The target is a protein from Burkholderiaceae annotated as a metal ABC transporter ATPase, possibly just one domain of it. The site lies mostly on its strands, where hydrophobic side chains sit among polar and charged ones, with nearby loops contributing too.

The target sequence: MGIDMQIVYLGFAGSAQIESEAAAQLVRLERFGRAISGCHLAIEVIHARASKDLPEARRAVPDTALNRTVFDARLDLVLRSGELVPLEHRQGPDPDDVIRAAFDAAERLLQQGVTRN

The starting binder, an antibody Fv: VH: QITLKESGPTLVKPTQTLTLTCTFSGFSLSTEGVGVSWIRQPPGKALEWLASIFWNDDKYNNPSLKSRLTVTKDTSKNQVVLTMTNMDPVDTATYYCARTFESDNFGGFLQVWGQGTLVTVSS VL: DIQMTQSPSSLSTSVGDRVTITCRASQGISIYLAWYQQKPGKAPKLLIYAAYFRQSGVASRFSGSGSGTDFTFTISSLQPEDVATYFCQQYYSNSLTFGQGTKLEIK

In silico complex, binder last:
């Protein structure tokens, strides 16, 4: 059974590398085609300037947090019923790692046979 | 197949309390993240959210209606009940219940709606 | 409360035309926005959630985009069955709010 993927890039145009990683990770879920019909993946670039939000006592922290690029991945599973099962966001500096982590969580959920029904 | 159906009186007099029951099937309110919301729509007007109740008994009411609203659930019966006090002719509307789905601890979108029930408030 | 402003309030266009409806939030809501279709006498139907994702069974001619405060809903090629009122809804906060709606008609 086929699994459809909708993928969205927010704050950047995507890349062949990221598309290849998402496609590779989708293969892991194909064996669960009786339970799911698809997934929805959103990948967002966040420029981390959170150091401005830190308490004043923490302003002595080095500027290494300034202008950091962080990727956020959100993955929702689509059940055969049409119901959505959202997974927690994954964040990190490497887009391939955050995509892989999102699909790790999806695979663990599906291996346990858990649904949100 | 997820379904929801609203039931209760279709005619209410001003000052009376409206009680509506949402009976649903195909899902359980014991499932993490799941909730039920109440929405109304006066004839020819915009949708207005009233209240939501979630699996963990978290409840949220529209602040513009203040304490007029009470929402409760009976998970074993697959029911959610809305109570709205001090009804007025401006509260005449079609009332819907809908399955909400919590996303990232924010409110929710309304994935499946009941058919709605028209409640007329008139003396 | 987060105010949602839709435009236009009504729209009349021809079968096959591209339709664009916008929704603006009074504060940033990230991508936590849904679009609904409501045909006369019927309950609303979810078309798009998270600004971008089509609900299961929704035709590919429907799409959404945006983040932050400005959002767009598009019908790539209007069909006769698309005559309806369309609503946006934010779910960034626990106090849900809807846009006022856009009535779509065919000339």
């Amino acid at each position: 059974m086929g699994i459809d993927m909708q993928i969205v890039y927010l704050g950047f145009a995507g890349s062949a590398q990221i598309e290849s990683e998402a496609a590779a990770q989708l293969v892991r879920l194909e064996r669960f085609g009786r339970a799911i019909s698809g997934c929805h993946l959103a990948i967002e670039v966040i420029h981390a300037r959170a150091s401005k939000d830190l308490p004043e006592a923490r302003r002595a922290v080095p500027d290494t947090a300034l202008n950091r690029t962080v990727f956020d991945a959100r993955l929702d599973l689509v059940l055969r019923s049409g119901e959505l099962v959202p997974l927690e966001h994954r964040q990190g500096p490497d887009p391939d790692d955050v995509i892989r982590a999102a699909f790790d969580a999806a695979e663990r959920l599906l291996q346990q046979g858990v649904t949100r029904n | 197949q997820i379904t929801l159906k609203e039931s209760g009186p279709t005619l209410v007099k001003p000052t009376q309390t409206l009680t509506l029951t949402c009976t649903f099937s195909g899902f359980s309110l014991s499932t993490e993240g799941v909730g039920v919301s109440w929405i109304r729509q006066p004839p020819g007007k915009a949708l207005e959210w009233l209240a939501s109740i979630f699996w963990n008994d978290d409840k949220y009411n529209n602040p513009s209606l203040k304490s007029r609203l009470t929402v409760t659930k009976d998970t074993s019966k697959n029911q959610v009940v809305l109570t709205m006090t001090n009804m007025d002719p401006v509260d005449t509307a079609t009332y819907y219940c809908a399955r909400t789905f919590e996303s990232d601890n924010f409110g929710g979108f309304l994935q499946v709606w009941g058919q709605g029930t028209l409640v007329t408030v008139s003396s | 409360d987060i105010q949602m402003t839709q435009s236009p309030s009504s729209l009349s266009t021809s079968v096959g035309d591209r339709v664009t409806i916008t929704c603006r939030a009074s504060q940033g809501i990230s991508i936590y926005l849904a679009w609904y279709q409501q045909k006369p006498g019927k309950a609303p139907k979810l078309l798009i959630y998270a600004a971008y994702f089509r609900q299961s069974g929704v035709a590919s001619r429907f799409s959404g985009s945006g983040s932050g405060t400005d959002f767009t809903f598009t019908i790539s090629s209007l069909q006769p069955e698309d005559v309806a009122t369309y609503f946006c809804q934010q779910y960034y906060s626990n106090s849900l709010t809807f846009g006022q709606g856009t009535k779509l008609e065919i000339k």

Binder residues carry H: for the heavy chain or L: for the light, and target residues have no prefix. Numbering runs sequentially along each chain, not by an antibody scheme. All structures and binding changes here are computed predictions, not experimental observations. Each trial alters the running best, initially the starting design.

What happens with arginine in place of L:Tyr52, in CDR-L2? The variant is predicted to bind worse. The tyrosine ring rests on Val8 and Leu10, a hydrophobic patch that probably offers little to a charged side chain. That remains an inference, since the variant cannot be placed reliably on the target.

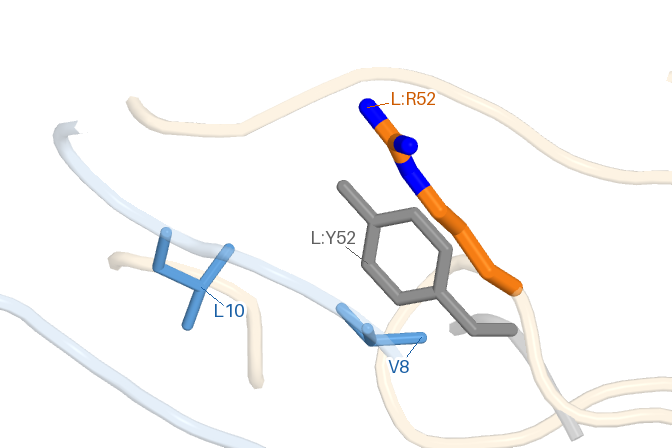
Arginine (orange) in place of L:Tyr52 (gray), with the target's Val8 and Leu10 in blue. In every panel, a dashed line is a polar contact in that particular model; the text goes by what most predictions agree on, which may be fewer bonds.

How about tryptophan in place of L:Tyr52, together with isoleucine in place of H:Phe109 in CDR-H3? The calculation disfavors the pair. One swap enlarges the ring on Val8 and Leu10, while the other removes the ring lying against Leu84. Both new residues are hydrophobic, so shape may matter, but no dependable structure emerges and neither swap can be singled out.

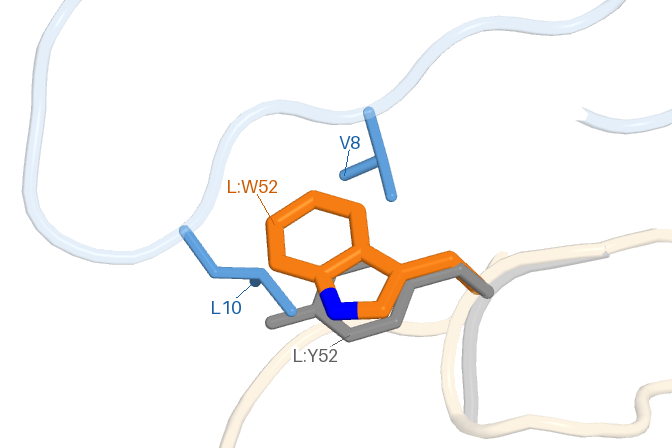
Tryptophan in place of L:Tyr52, beside Val8 and Leu10.

What comes of aspartate in place of H:Gly33, in CDR-H1, with tryptophan in place of H:Phe101, in CDR-H3? The modelled interaction gets weaker. The glycine only grazes Arg116, and the phenylalanine sits against Leu84 and Pro86. An acid near an arginine looks attractive, yet both swaps add bulk, and losing glycine restricts the backbone. The variant's placement is too uncertain to separate these possibilities.

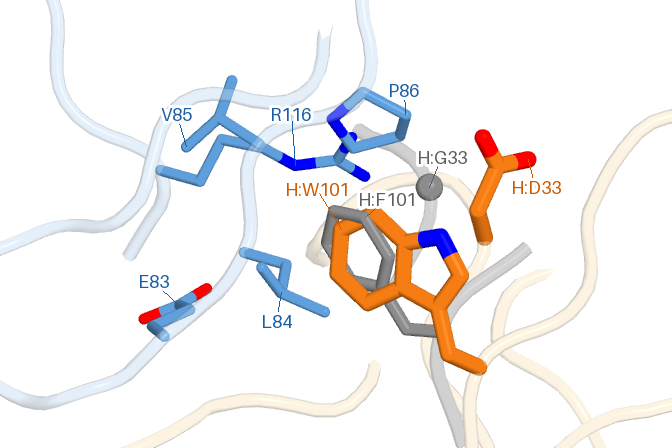
Tryptophan in place of H:Phe101 and aspartate in place of H:Gly33, with Leu84, Pro86 and Arg116.

How does the design fare with tyrosine in place of H:Thr31, in CDR-H1, and histidine in place of L:Arg54, in CDR-L2? This is a predicted loss. The threonine leans on Arg116, and the binder's arginine hydrogen-bonds to Gln6 through its backbone, as histidine in principle could. The new contacts are unresolved, leaving the loss unexplained.

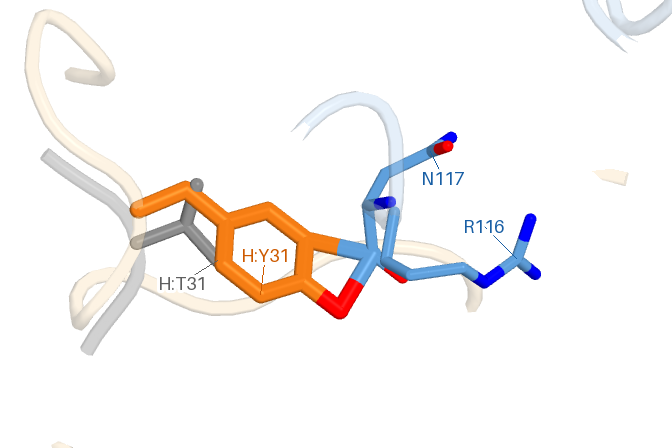
Tyrosine in place of H:Thr31, near Arg116 and Asn117.

What if we have histidine in place of H:Asp104, in CDR-H3, and glutamate in place of L:Ile31, in CDR-L1? Together they are predicted to be damaging. The aspartate touches and hydrogen-bonds to His89, while the isoleucine meets Leu10. A charge beside that leucine could be costly, as could disturbing the bond, though there is no trustworthy model of the new complex to check.

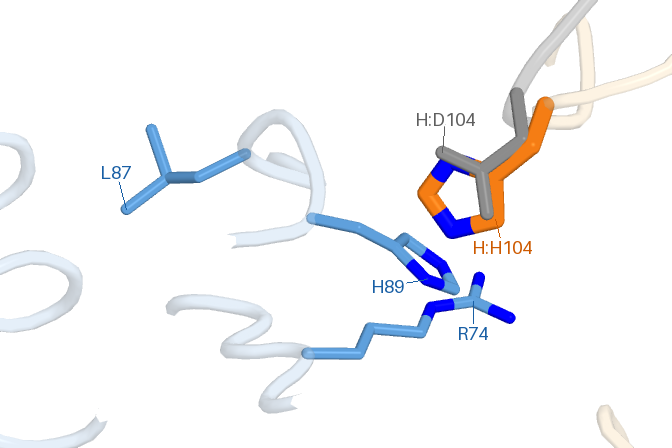
Histidine in place of H:Asp104, overlaid on the earlier design's pose, with Arg74, Leu87 and His89.

What does phenylalanine in place of the framework residue L:Tyr49 do? Predicted binding gets worse. The tyrosine lies against His40 and Leu84 and hydrogen-bonds to His40 and Asp76. Phenylalanine lacks only the hydroxyl, yet the variant finds no clear position on the target, suggesting that this polar group helps seat the binder.

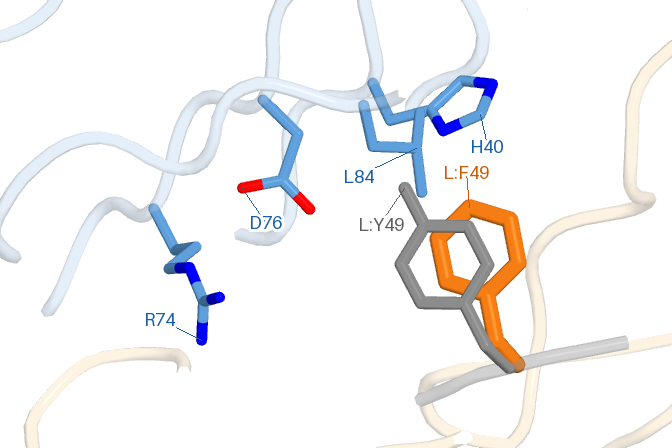
Phenylalanine in place of L:Tyr49, among His40, Arg74, Asp76 and Leu84.

And leucine in place of L:Tyr49, with tyrosine in place of L:Phe53 in CDR-L2? The combination is disfavored by the calculation. Leucine offers neither the ring nor the hydroxyl that meets His40. L:Phe53 nestles among Gln6, Val8, His40, Leu41 and Ala42, where an added hydroxyl may be hard to accommodate. With the new geometry in doubt, either could be responsible, and the starting design remains the running best.

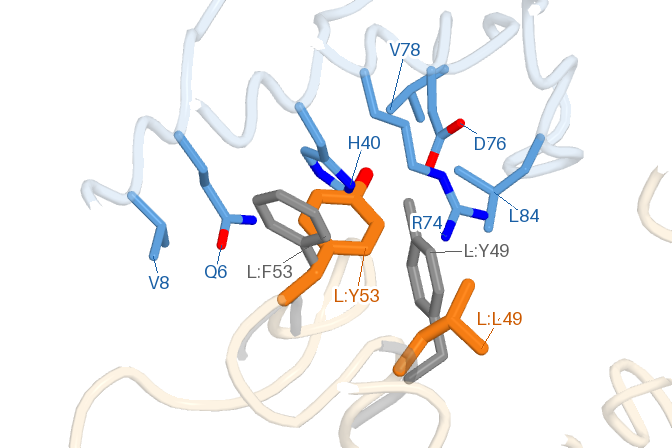
Tyrosine in place of L:Phe53 and leucine in place of L:Tyr49, overlaid on the earlier pose, with Gln6, Val8, His40, Asp76 and Leu84.

What follows from tyrosine in place of H:Gln111, in CDR-H3? It brings a predicted gain and enters the running best. The glutamine hydrogen-bonds to the backbone of Gly82, whereas the tyrosine lies against Glu83. Even a charged residue has nonpolar carbons that a ring can cover, and here that packing seems worth more than the bond it replaces.

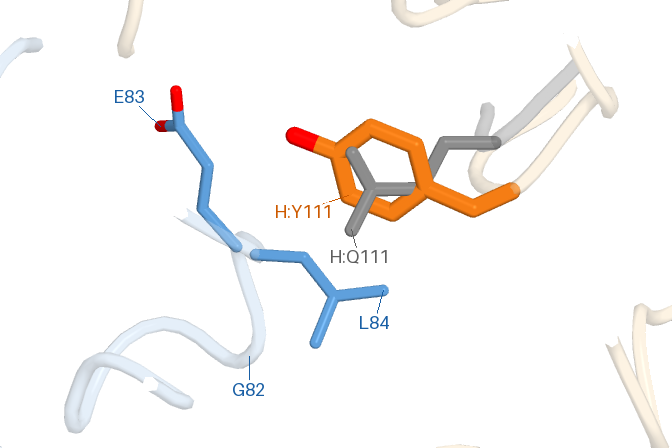
Tyrosine in place of H:Gln111, beside Gly82, Glu83 and Leu84.

What would you expect of tyrosine in place of H:Phe101? The modelled interaction gets much stronger, and the swap is carried forward. The phenylalanine at this stage contacts Pro86, while the tyrosine settles on Leu84. Further along the loop, H:Asn105 now meets Arg74 and hydrogen-bonds to Asp76 and the backbone of Leu75. In exchange, L:Tyr49 loses its bond to Asp76, and packing lapses between H:Arg99 and Glu83 and between L:Phe53 and Ala42. The benefit plausibly comes from the way CDR-H3 resettles on the strands.

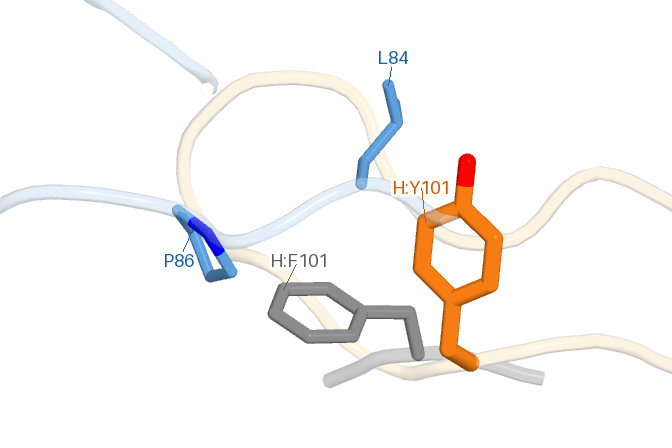
Tyrosine in place of H:Phe101, with Leu84 and Pro86.

What of tyrosine in place of H:Phe106, in the same loop? This variant is predicted to bind worse and is set aside. The phenylalanine fits among His40, Ala42, Arg74 and Asp76, but the tyrosine keeps no lasting contact, and the binder shifts. H:Tyr101 gains Pro86 and H:Asp104 gains His89, while H:Ser103 leaves Pro86 and H:Asn105 gives up its packing against Arg74 and its bond to Leu75. The hydroxyl apparently does not fit this niche.

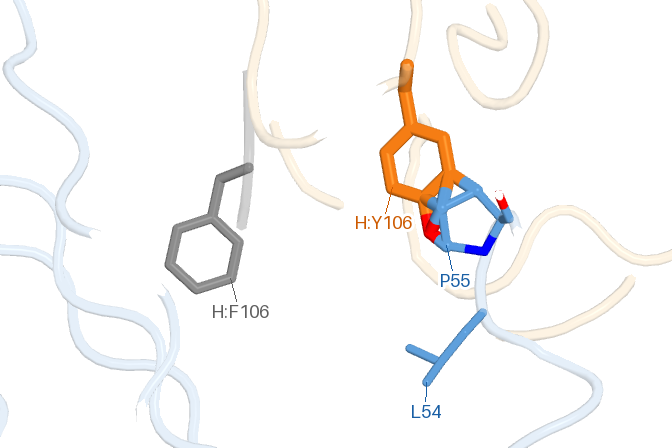
Tyrosine in place of H:Phe106, with the old binder overlaid on the new pose and the target's Leu54 and Pro55 drawn.

Where do we get with arginine in place of H:Glu32, in CDR-H1, and valine in place of H:Gly108, in CDR-H3? The calculation favors the pair, and both are kept. The glutamate only brushes Arg116, and neither the glycine nor the new residues hold steadily to the target. Elsewhere, the H:Asn105 backbone gains a hydrogen bond to Arg74, as does L:Gln55 to the Gly82 backbone, while H:Phe106 leaves His40 and L:Tyr52 leaves Leu10. The effect looks indirect and cannot be assigned to either swap.

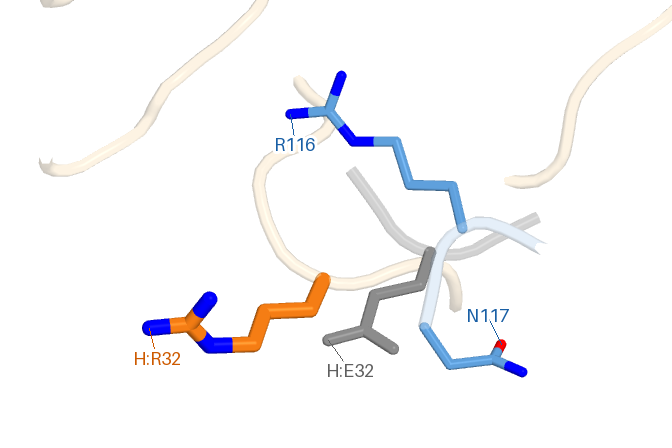
Arginine in place of H:Glu32, with Arg116 and Asn117.

How does arginine in place of L:Tyr49 turn out? It gives a large predicted loss. The tyrosine still hydrogen-bonds to His40 and rests on it and Leu84, whereas the variant has no convincing fit. Arginine can donate hydrogen bonds too, but its flexible, charged side chain is presumably a poor substitute for a hydroxyl held on a rigid ring.

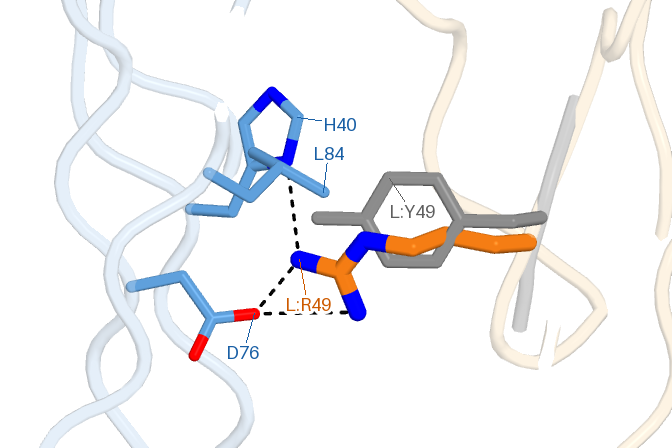
Arginine in place of L:Tyr49, near His40, Asp76 and Leu84.

What about tryptophan in place of H:Arg99 and aspartate in place of H:Tyr101, both in CDR-H3? They are predicted to be severely damaging. The swaps remove the charge that forms a salt bridge with Glu83 and the ring that covers Leu84. They also bring an acid toward a surface bearing Asp76 and Glu83. Any of this could contribute, but the resulting arrangement is unclear.

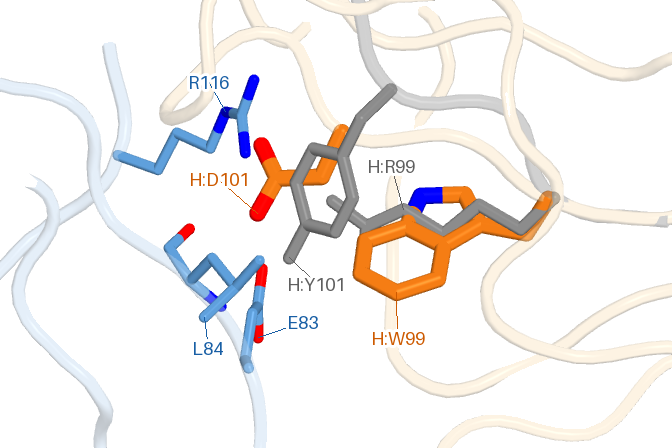
Aspartate in place of H:Tyr101 and tryptophan in place of H:Arg99, overlaid on the earlier pose, with Glu83, Leu84 and Arg116.

What results from valine in place of H:Phe109 and serine in place of L:Arg54? The modelled interaction becomes far weaker. Serine preserves the backbone hydrogen bond to Gln6. Valine, however, fails to maintain the phenylalanine's contact with Leu84, and H:Tyr101 loses that leucine too, although L:Tyr52 regains Leu10. Uncovering Leu84 is a plausible cause, but the swaps are not tested separately.

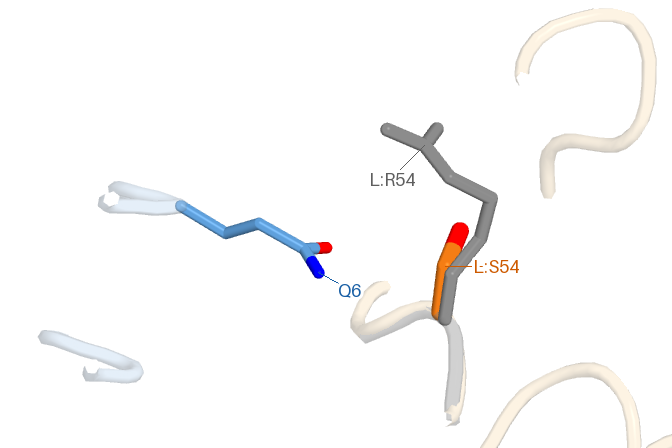
Serine in place of L:Arg54, beside Gln6.

What is the effect of serine in place of H:Arg32, with phenylalanine in place of L:Ile29 in CDR-L1? The pair is predicted to be advantageous and joins the running best. Serine lightly touches Arg116 where the arginine has no regular partner, and neither residue at the light-chain position engages the target consistently. New packing appears between H:Ile2 and Glu83, H:Tyr101 and Asp76, and L:Tyr52 and Leu10, while L:Tyr32 loses a hydrogen bond to Arg74. Either swap may be adjusting how its neighbors sit.

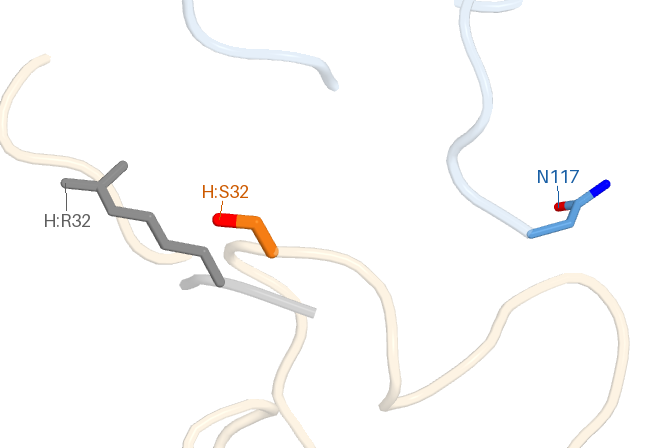
Serine in place of H:Arg32, with Asn117.

How does serine in place of H:Asp104 compare? It is predicted to be tolerated, with binding about the same, so the running best stands. Either side chain just skims Arg74. H:Asn105 loses its hydrogen bonds to Leu75 and Asp76, and the contacts do not explain why that costs so little.

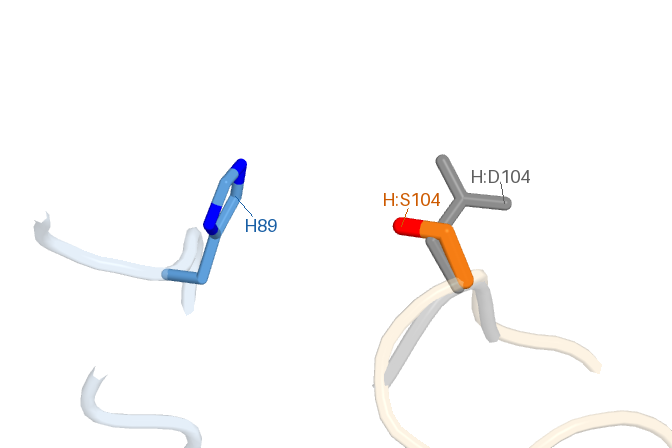
Serine in place of H:Asp104, with His89.

What happens with isoleucine in place of H:Thr31 and arginine in place of H:Ser32? Predicted binding is essentially unchanged, and neither is adopted. Isoleucine rests against Arg116 as threonine does, while arginine gives up only the serine's faint contact there. This part of the interface seems fairly permissive.

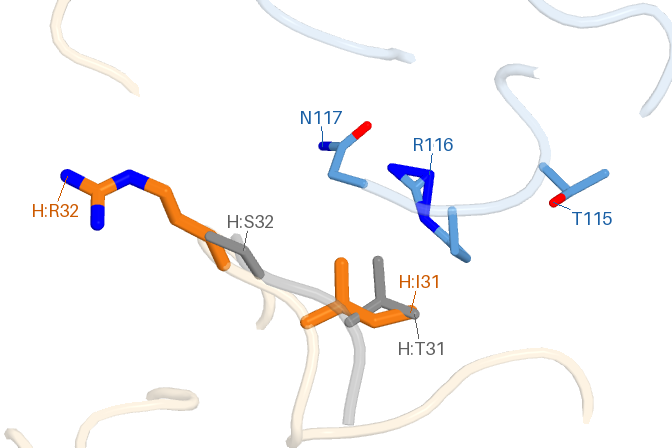
Isoleucine in place of H:Thr31 and arginine in place of H:Ser32, with Thr115, Arg116 and Asn117.

The best design overall carries serine in place of H:Glu32, tyrosine in place of H:Phe101, valine in place of H:Gly108, tyrosine in place of H:Gln111 and phenylalanine in place of L:Ile29. It is predicted to bind far better than the start, with a confidently modelled interface.

Its sequence: VH: QITLKESGPTLVKPTQTLTLTCTFSGFSLSTSGVGVSWIRQPPGKALEWLASIFWNDDKYNNPSLKSRLTVTKDTSKNQVVLTMTNMDPVDTATYYCARTYESDNFGVFLYVWGQGTLVTVSS VL: DIQMTQSPSSLSTSVGDRVTITCRASQGFSIYLAWYQQKPGKAPKLLIYAAYFRQSGVASRFSGSGSGTDFTFTISSLQPEDVATYFCQQYYSNSLTFGQGTKLEIK

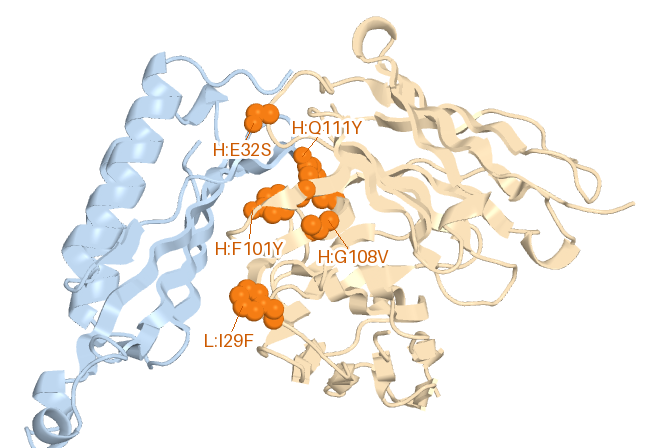
The whole final complex, with the target pale blue, the binder pale orange and side chains that differ from the start as orange spheres.

What, then, does this target want? The predictions favor aromatic rings spread over its strands: L:Tyr52 on Val8 and Leu10, L:Phe53 around Val8, His40 and Ala42, and H:Phe109 on Leu84. Hydroxyls must be judged position by position. Single swaps favor L:Tyr49, H:Tyr101 and H:Tyr111, but prefer the bare ring of H:Phe106.

Polar contacts accompany this packing in the favored model. H:Arg99 forms a salt bridge with Glu83, L:Tyr49 bonds to His40, H:Tyr101 and H:Asn105 bond to Asp76, and the L:Arg54 backbone bonds to Gln6. There appears to be more freedom at H:Thr31, H:Ser32 and H:Asp104, and swaps with little direct contact can still bring predicted gains.

The predictions argue against replacing L:Tyr49, putting arginine on the Val8 and Leu10 patch, or adding a hydroxyl to H:Phe106. On the less certain evidence of paired swaps, they also discourage trading the rings over Leu84 for smaller side chains or giving up the positive charge facing Glu83.